The target was the intracellular proteinase inhibitor BsuPI domain-containing protein from unclassified Gemmatimonadota.

Target sequence: MAIRLPVLLLLAAFMTDTACSHRRRPASLSEPPADVTLQVTNHNFLDVTVFVLYDGQRMRMGLATGSSTQSFTIPGRLVAQSHDIMLLGDPIGSSERVRTQLFTVHPGQRIEWTLETDLRQSSVGVY

Starting antibody Fv, numbered sequentially along each chain: VH: EVQLVESGAEVKKPGSSVKVSCKASGYTFSKYVIHWVRQAPGQGLEWMGGITTNLDKTYYAQKFQGRVTITADESTSTAYMELSSLRSEDTAVYYCARNRVTGNKAFDVWGQGTTVTVSS VL: QSALTQPASVSGSLGQSVTISCTGTSSDIGGWGFVSWYQQHPGKAPNLMIYESKRASGVSNRFSGSKSGNTASLTISGLQAEDEADYYCSSLSDGNQYVFGGGTKLTVL

Modelled complex:
């Protein structure tokens, strides 16, 4: 069976393309930092306005509706220049806020913030 | 029962170091931050720093940056605070206290305090 | 000098009310600051009384907390002898620095 002949021809083509590629500078200097995904699982009945604090500035992410999971995007460019962030939740209809410690995040990571019915028992993870 | 139990009193000479331990029990260690707060005789409370294993993060008060080292051992549910280059003004009661990594940021449980006396 | 300002002392008679103030900046109290109050009897560790506007578990409803602008307040109504203690406010700043007020000695007359 001559199945191996097509594979050898494909390898020769790859070697030709590889030789041409050696003269190009990588585009890594222009690559944008990967975005960070903030997933908020809201087990509370109240809608919670979600904010990200970075470099002393507060960015409003939007609303995590009660009894739902909502995803938000933190632009990778923002965390490439500042790796420490804090999350703040402001429930509509309550004065009881919830927040995290300031913590380090890198481009491309996923943050999971679980808001409990008792907000005092909430949890956070970075993956 | 939630408890923070600190190590015993210490008497130290100026220029030496002290390491105080804080053993936690009755709760999930990684869901909380362990903080260190000191109180000199007749004085107020002063935050020194804290640590959480949840986020692998250590926090230091600016005043103590460079002199304090805070560590934790999750397997033993124990936090440590080491203060170096001791001076007489470091004579104080050293408390550990906890708050949640996320949620309520109040110090809801405190250790009994560790007296550190720095004298020549 | 503390970043949070409290009066050095306050006093009140049995059964009356007192208010202890805690003044900071917009980053400490007025904006996103989380404020809590602690009671400390002589020789004892501090004990959490109030976080934001809520009482800690087991704390009498005679204790209440509020804030307006850059000032947080602890109000103790129906003063009792055991309320005689030192009281500290605390806040968490945006930079993840915890600060305490200088403390207020409450004397019950």
């Amino acid at each position: 069976m001559a199945i191996r002949l097509p594979v050898l021809l494909l390898l020769a083509a790859f070697m030709t393309d590889t030789a041409c590629s050696h003269r190009r500078r990588p585009a890594s200097l222009s690559e944008p930092p990967a975005d960070v995904t903030l997933q908020v699982t809201n087990h509370n009945f109240l809608d919670v306005t979600v904010f990200v604090l970075y470099d002393g500035q507060r960015m409003r992410m939007g609303l995590a509706t009660g009894s739902s999971t909502q995803s938000f995007t933190i632009p990778g460019r923002l965390v490439a220049q500042s790796h420490d962030i804090m999350l703040l939740g402001d429930p509509i209809g309550s004065s009881e806020r919830v927040r995290t410690q300031l913590f380090t995040v890198h481009p491309g990571q996923r943050i999971e913030w679980t808001l409990e019915t008792d907000l005092r028992q909430s949890s956070v993870g970075v993956y | 029962e939630v408890q923070l139990v600190e190590s015993g009193a210490e008497v130290k000479k100026p220029g030496s170091s002290v390491k105080v331990s804080c053993k936690a029990s009755g709760y999930t260690f990684s869901k909380y931050v362990i903080h260190w707060v000191r109180q000199a005789p007749g004085q107020g409370l002063e935050w020194m720093g804290g640590i959480t294993t949840n986020l692998d993060k250590t926090y230091y008060a600016q005043k103590f940056q460079g002199r304090v080292t805070i560590t934790a051992d999750e397997s033993t549910s124990t936090a440590y605070m080491e203060l170096s280059s001791l001076r007489s003004e470091d004579t104080a009661v050293y408390y550990c206290a906890r708050n949640r990594v996320t949620g309520n940021k109040a110090f809801d449980v405190w250790g009994q305090g560790t007296t550190v006396t720095v004298s020549s | 000098q503390s970043a949070l300002t409290q009066p050095a002392s306050v006093s009140g008679s049995l059964g009356q009310s007192v208010t202890i103030s805690c003044t900071g900046t917009s980053s400490d109290i007025g904006g996103w600051g989380f404020v809590s109050w602690y009671q400390q009897h002589p020789g004892k560790a501090p004990n959490l009384m109030i976080y934001e506007s809520k009482r800690a578990s087991g704390v009498s409803n005679r204790f209440s907390g509020s804030k307006s602008g850059n000032t947080a307040s602890l109000t103790i109504s129906g003063l009792q002898a055991e309320d005689e203690a030192d009281y500290y406010c605390s806040s968490l700043s945006d930079g993840n620095q915890y600060v305490f007020g200088g403390g207020t000695k409450l004397t019950v007359l």

All structures, and all verdicts on whether a change helped, harmed or preserved binding, were computed rather than measured.

The first candidate combined VH L55N with VL D94Y and was predicted to bind far worse than the starting design. VH L55 had rested against target F103, and VL D94 against target L53. Asparagine probably made a poor partner for the phenyl ring, and tyrosine may have been too bulky, but the candidate had no reliable pose in which to check either idea.

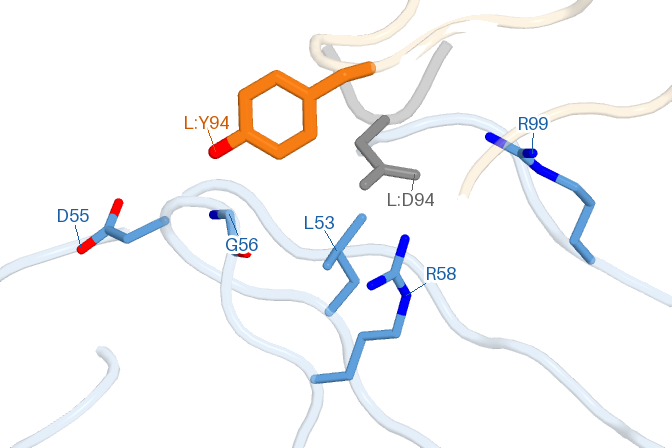
VL D94Y overlaid on the earlier pose, with the old side chain gray, the new one orange, and target L53, D55, G56, R58 and R99 blue. Throughout, dashed lines are the polar contacts of just the one model drawn; the discussion ignores those that don't recur across predictions.

VH N104G with VL K54N gave worse predicted binding. VH N104 had lain against target R120, while VL K54 had formed a salt bridge with target E96. Neither replacement kept a steady contact, and the antibody adopted a different pose, so the cost could not be assigned to either substitution.

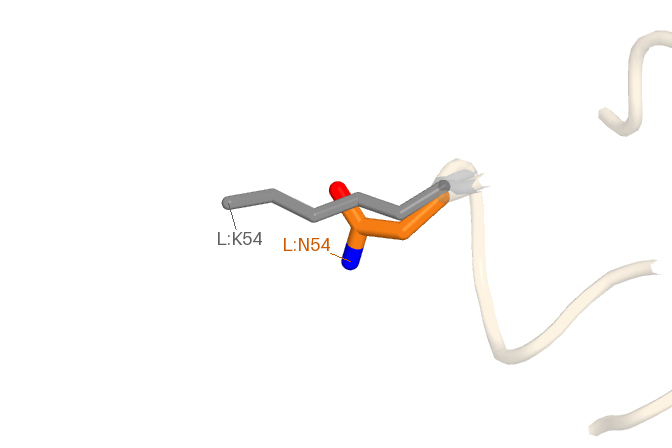
VL K54N, with the old binder overlaid on the new pose and no target residue near enough to draw.

A candidate carrying VH Y59N, VH N104H and VL W32Q was predicted to bind much worse. VH Y59 had touched target Q101 and hydrogen-bonded to the L102 backbone, VH N104 had met target R120, and VL W32 had covered target F51, R58 and L88. No dependable pose emerged, plausibly because so much aromatic surface was removed at once.

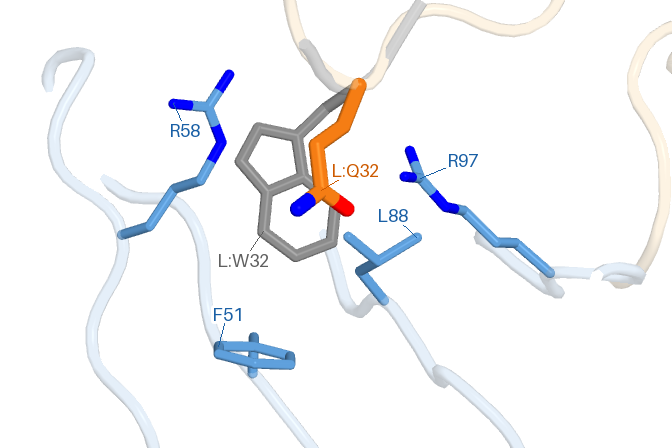
VL W32Q placed on the earlier pose beside target F51, R58, L88 and R97.

With VH G103Y and VL G33Q, the antibody was expected to bind worse. The tyrosine kept the glycine's backbone hydrogen bond to target R99, bonded to E96 and pressed against V98, L119 and R120, while the glutamine only grazed target R97 and R99. However, VH T102 lost its hydrogen bonds to target W113 and the R99 backbone, and VH R100 its bond to the target Q121 side chain. The new contacts apparently did not repay the disturbance to their neighbors.

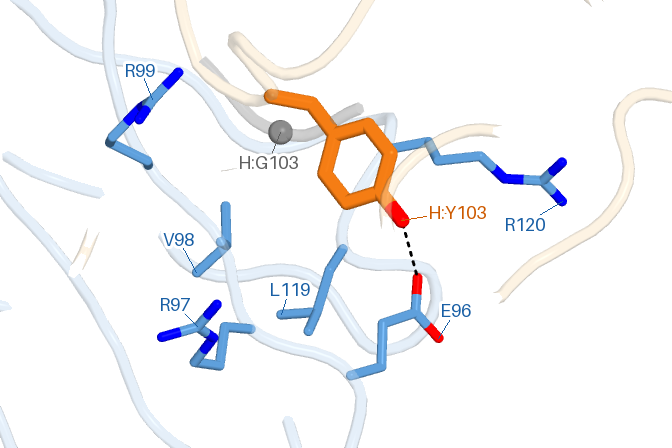
VH G103Y among target E96, R97, V98, R99, L119 and R120.

Pairing VH T52H with VL Y98Q made predicted binding far worse. VH T52 had made no steady contact, whereas VL Y98 had hydrogen-bonded to target Q101. The shorter glutamine may have failed to reach that partner, or histidine may have crowded its loop, but the complex was too uncertain to tell.

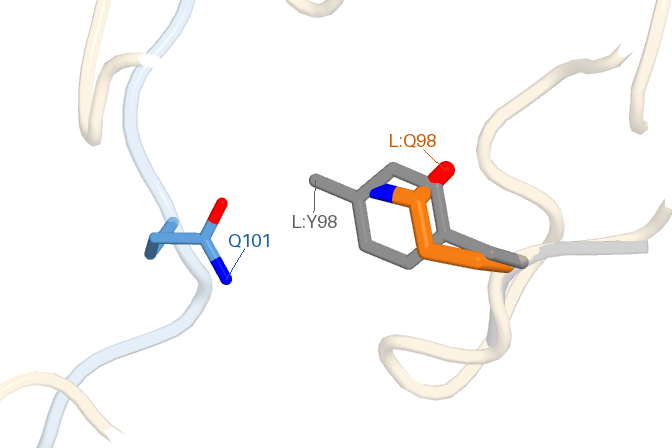
VL Y98Q superimposed on the earlier pose near target Q101.

The candidate with VH R100L and VL G95Q was also predicted to bind far worse. VH R100 had hydrogen-bonded to the backbone of target R120, Q121 and S122 and to the Q121 side chain, a role that a leucine side chain cannot fill. VL G95 had no steady contact, although its flexibility may have mattered to CDR-L3. The candidate could not be placed reliably.

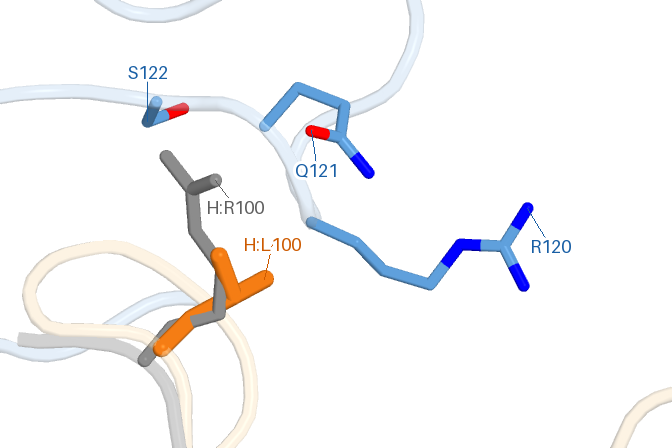
VH R100L on the earlier pose, facing target R120, Q121 and S122.

VL K54R and VL D94V together were modelled as binding worse. The salt bridge from VL 54 to target E96 disappeared, as did the contact between VL 94 and target L53. The pose shifted, and VH K105 no longer lay against target R99 and Q101. Keeping a positive charge was thus not enough to keep the salt bridge in this combination.

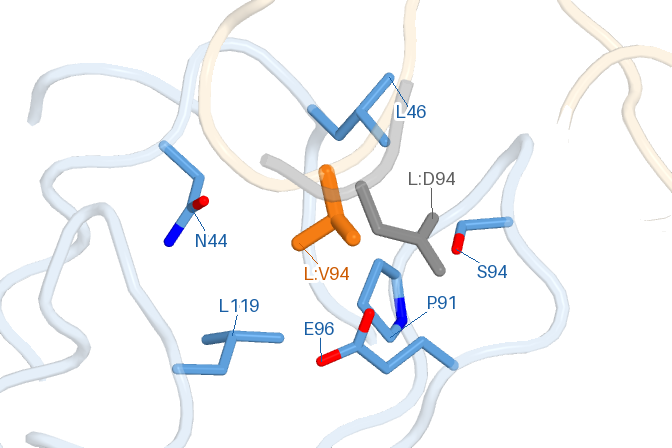
VL D94V, with the old binder overlaid on the new pose, near target N44, L46, P91, S94, E96 and L119.

Combining VH L55D, T102Q and G103S led to much worse predicted binding. VH T102 had nestled among target T100, S122, S123 and V124, and VH G103 had paired with the target R99 backbone. Larger side chains may not have fitted there, while aspartate at VH 55 would have put a charge beside hydrophobic target F103. Without a trustworthy pose, both explanations remained inferences.

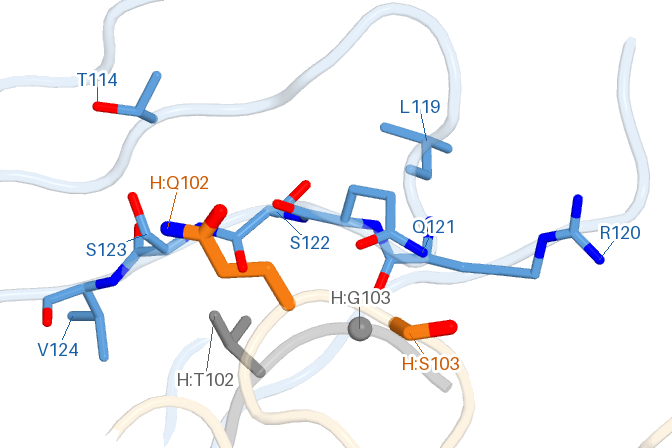
VH T102Q and G103S on the earlier pose, with target T114 and L119 through V124.

The substitutions VL G33Y, K54S and L92Y yielded a candidate predicted to bind far worse. VL G33 had lacked a steady contact, VL K54 had paired with target E96, and VL L92 had held target R99 through packing and a backbone hydrogen bond. No reliable complex showed which change was responsible, and the starting design remained the best design so far.

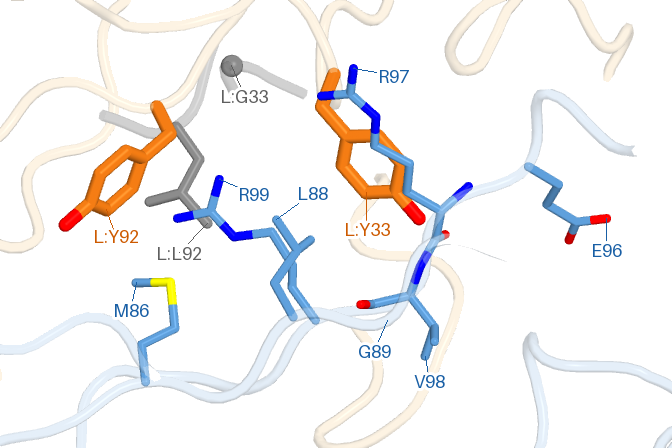
VL L92Y and G33Y overlaid on the earlier pose near target M86, L88, G89 and E96 through R99.

VL K54N with VL L92Y was predicted to bind better, and both were carried forward. The tyrosine spread across target M86, R99 and Q101 and hydrogen-bonded to the L102 backbone, suggesting that a ring with a polar tip suited this mixed surface. VL N54 gave up the salt bridge to target E96 and only brushed R120, while VH N104 gained a backbone bond to target R120. Each substitution had appeared in a losing candidate, so the accompanying changes evidently mattered.

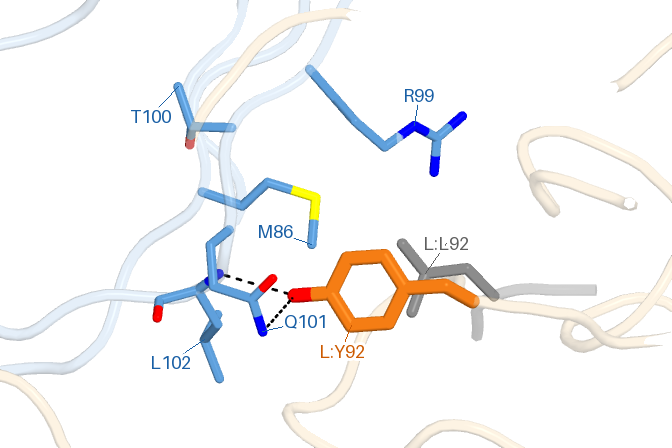
VL L92Y beside target M86, R99, T100, Q101 and L102.

Adding VH G103F and VL G33L made predicted binding far worse than for the new best design so far. VH G103 had bonded backbone to backbone with target R99, which VL G33 had lightly touched. The candidate had no dependable pose. Glycine allows close approach and unusual backbone angles, and large side chains may have prevented these at either site.

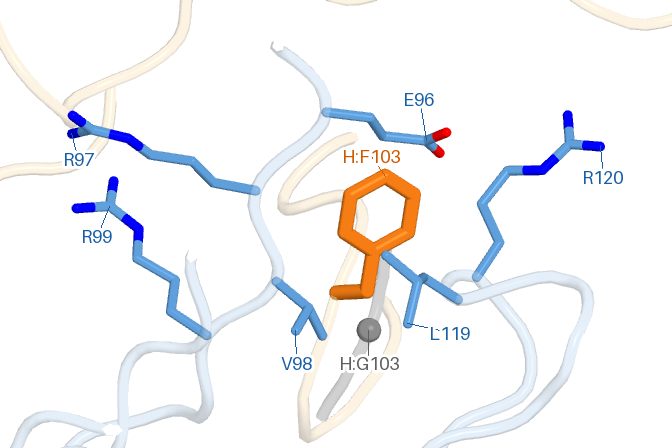
VH G103F with target E96 through R99, L119 and R120.

A candidate with VH N54I, VH V101E and VL N96Y was expected to bind much worse. VH N54 had hydrogen-bonded to the target V124 backbone, VH V101 had paired with the target Q101 backbone, and VL N96 had leaned on target L102. Isoleucine has no side-chain donor, and glutamate may have buried a charge, although the new contacts could not be established.

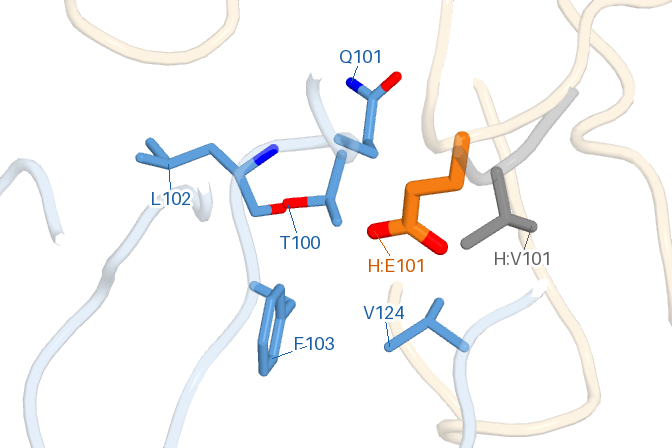
VH V101E on the earlier pose among target T100, Q101, L102, F103 and V124.

For VH N54Y with VH L55Y, the prediction was again far worse binding. The original residues had supplied a hydrogen bond to the target V124 backbone and a hydrophobic contact with F103. Adjacent tyrosines were perhaps too large for this part of CDR-H2, but no credible pose was available to confirm it.

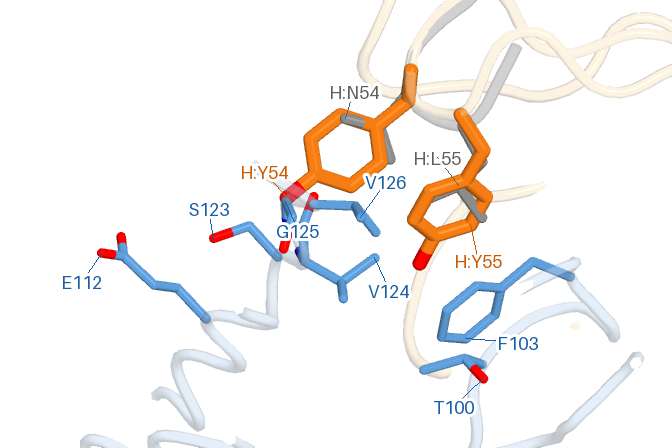
VH N54Y and L55Y on the earlier pose near target T100, F103, E112 and S123 through V126.

Together, VH K105N, VL W32D and VL Y51Q were predicted to bind better, and this candidate became the best design so far. VL D32 exchanged the tryptophan's broad packing for a salt bridge with target R58 and a contact with L53, keeping its backbone bond to R99. Nearby, VL F34 settled against target L88 and R97. VH N105 retained the hydrogen bond to target Q101 but no longer lay against R99, and VL Q51 lost the tyrosine's hold on target R120. Adding an acid and removing a lysine plausibly suited this arginine-rich surface, though neither change was tested alone.

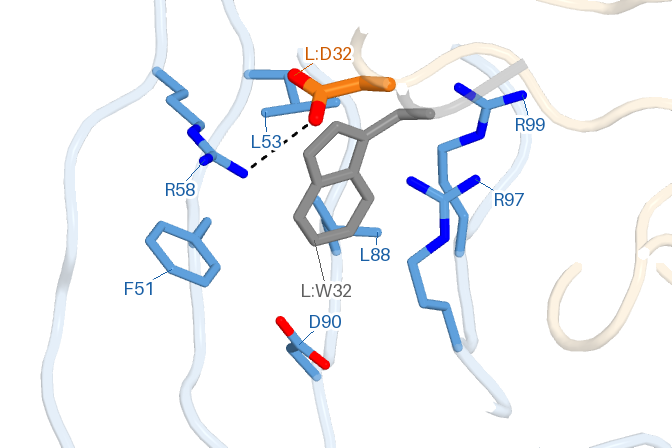
VL W32D surrounded by target F51, L53, R58, L88, D90, R97 and R99.

VH N54S, V101I and G103L produced far worse predicted binding. VH S54 lost the bond to the target V124 backbone, while VH I101 preserved the pairing with target Q101. VH L103 touched target R120 but forfeited the backbone bond to R99, and VH T102 lost its bonds to target R99 and W113. As with tyrosine at VH 103, a larger residue seemed to unsettle the neighboring threonine.

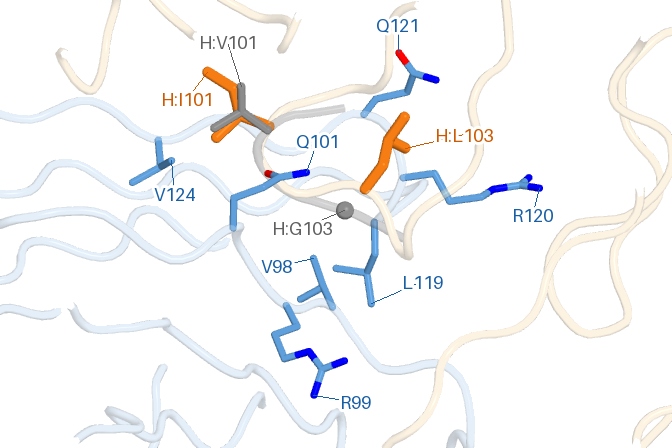
VH G103L and V101I with target V98, R99, Q101, L119, R120, Q121 and V124.

With VH N99T and VL Q51Y, the antibody was predicted to bind better, and both substitutions were kept. The restored tyrosine lay against target E96 and R120 and hydrogen-bonded to E96, where glutamine had made no steady contact. VH T99 only skimmed target Q101, to which the asparagine had bonded, while VH N105 gained a hydrogen bond to target R99. The ring's reach offered the simplest explanation, but an indirect contribution from the threonine could not be excluded.

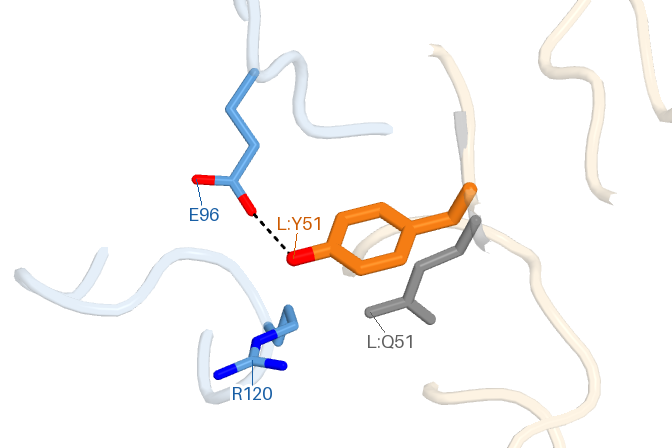
VL Q51Y beside target E96 and R120.

This candidate was the best overall and was predicted to bind far better than the start. It carried VH N99T and K105N with VL W32D, K54N and L92Y, while VL 51 had returned to tyrosine.

Final design: VH: EVQLVESGAEVKKPGSSVKVSCKASGYTFSKYVIHWVRQAPGQGLEWMGGITTNLDKTYYAQKFQGRVTITADESTSTAYMELSSLRSEDTAVYYCARTRVTGNNAFDVWGQGTTVTVSS VL: QSALTQPASVSGSLGQSVTISCTGTSSDIGGDGFVSWYQQHPGKAPNLMIYESNRASGVSNRFSGSKSGNTASLTISGLQAEDEADYYCSSYSDGNQYVFGGGTKLTVL

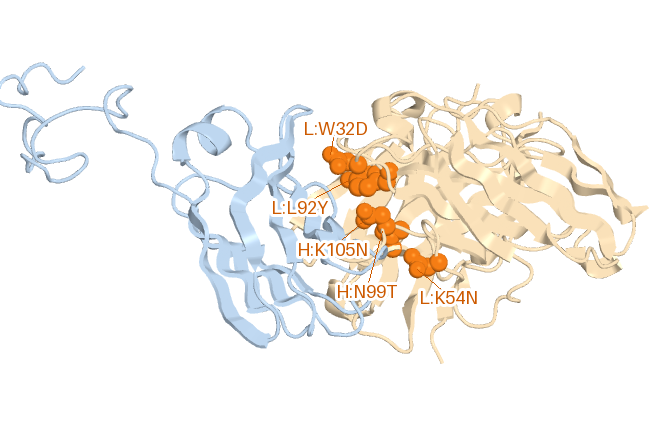
The whole final complex, with the target pale blue, the binder pale orange and side chains that differ from the start as orange spheres.

The predictions favored a binder whose CDR-H3 lay closely along target R99 to Q101. VH V101 and G103 supplied backbone pairing, the compact, polar VH T102 fitted against target W113 and S122 to V124, and the long VH R100 donated hydrogen bonds around target Q121. In CDR-H2, the favored designs kept an amide at VH 54 for the target V124 backbone, an aliphatic residue at VH 55 for target F103, and a positive charge at VH 57 for target D84.

They also favored tyrosines at VH 59, VL 92 and VL 98 around target Q101 and L102, and at VL 51 against target E96 and R120. An acid at VL 32 complemented target R58, with aromatic VL F34 covering target L88, whereas the salt bridge from VL 54 was dispensable. The changes to avoid, all judged only in combinations, were replacing the glycines at VH 103 and VL 33, putting polar or bulky residues at VH 55, and removing the hydrogen bonds made by VH N54, VH R100 and VL Y98. Extra packing was not favored when it came at the expense of the close backbone fit of CDR-H3.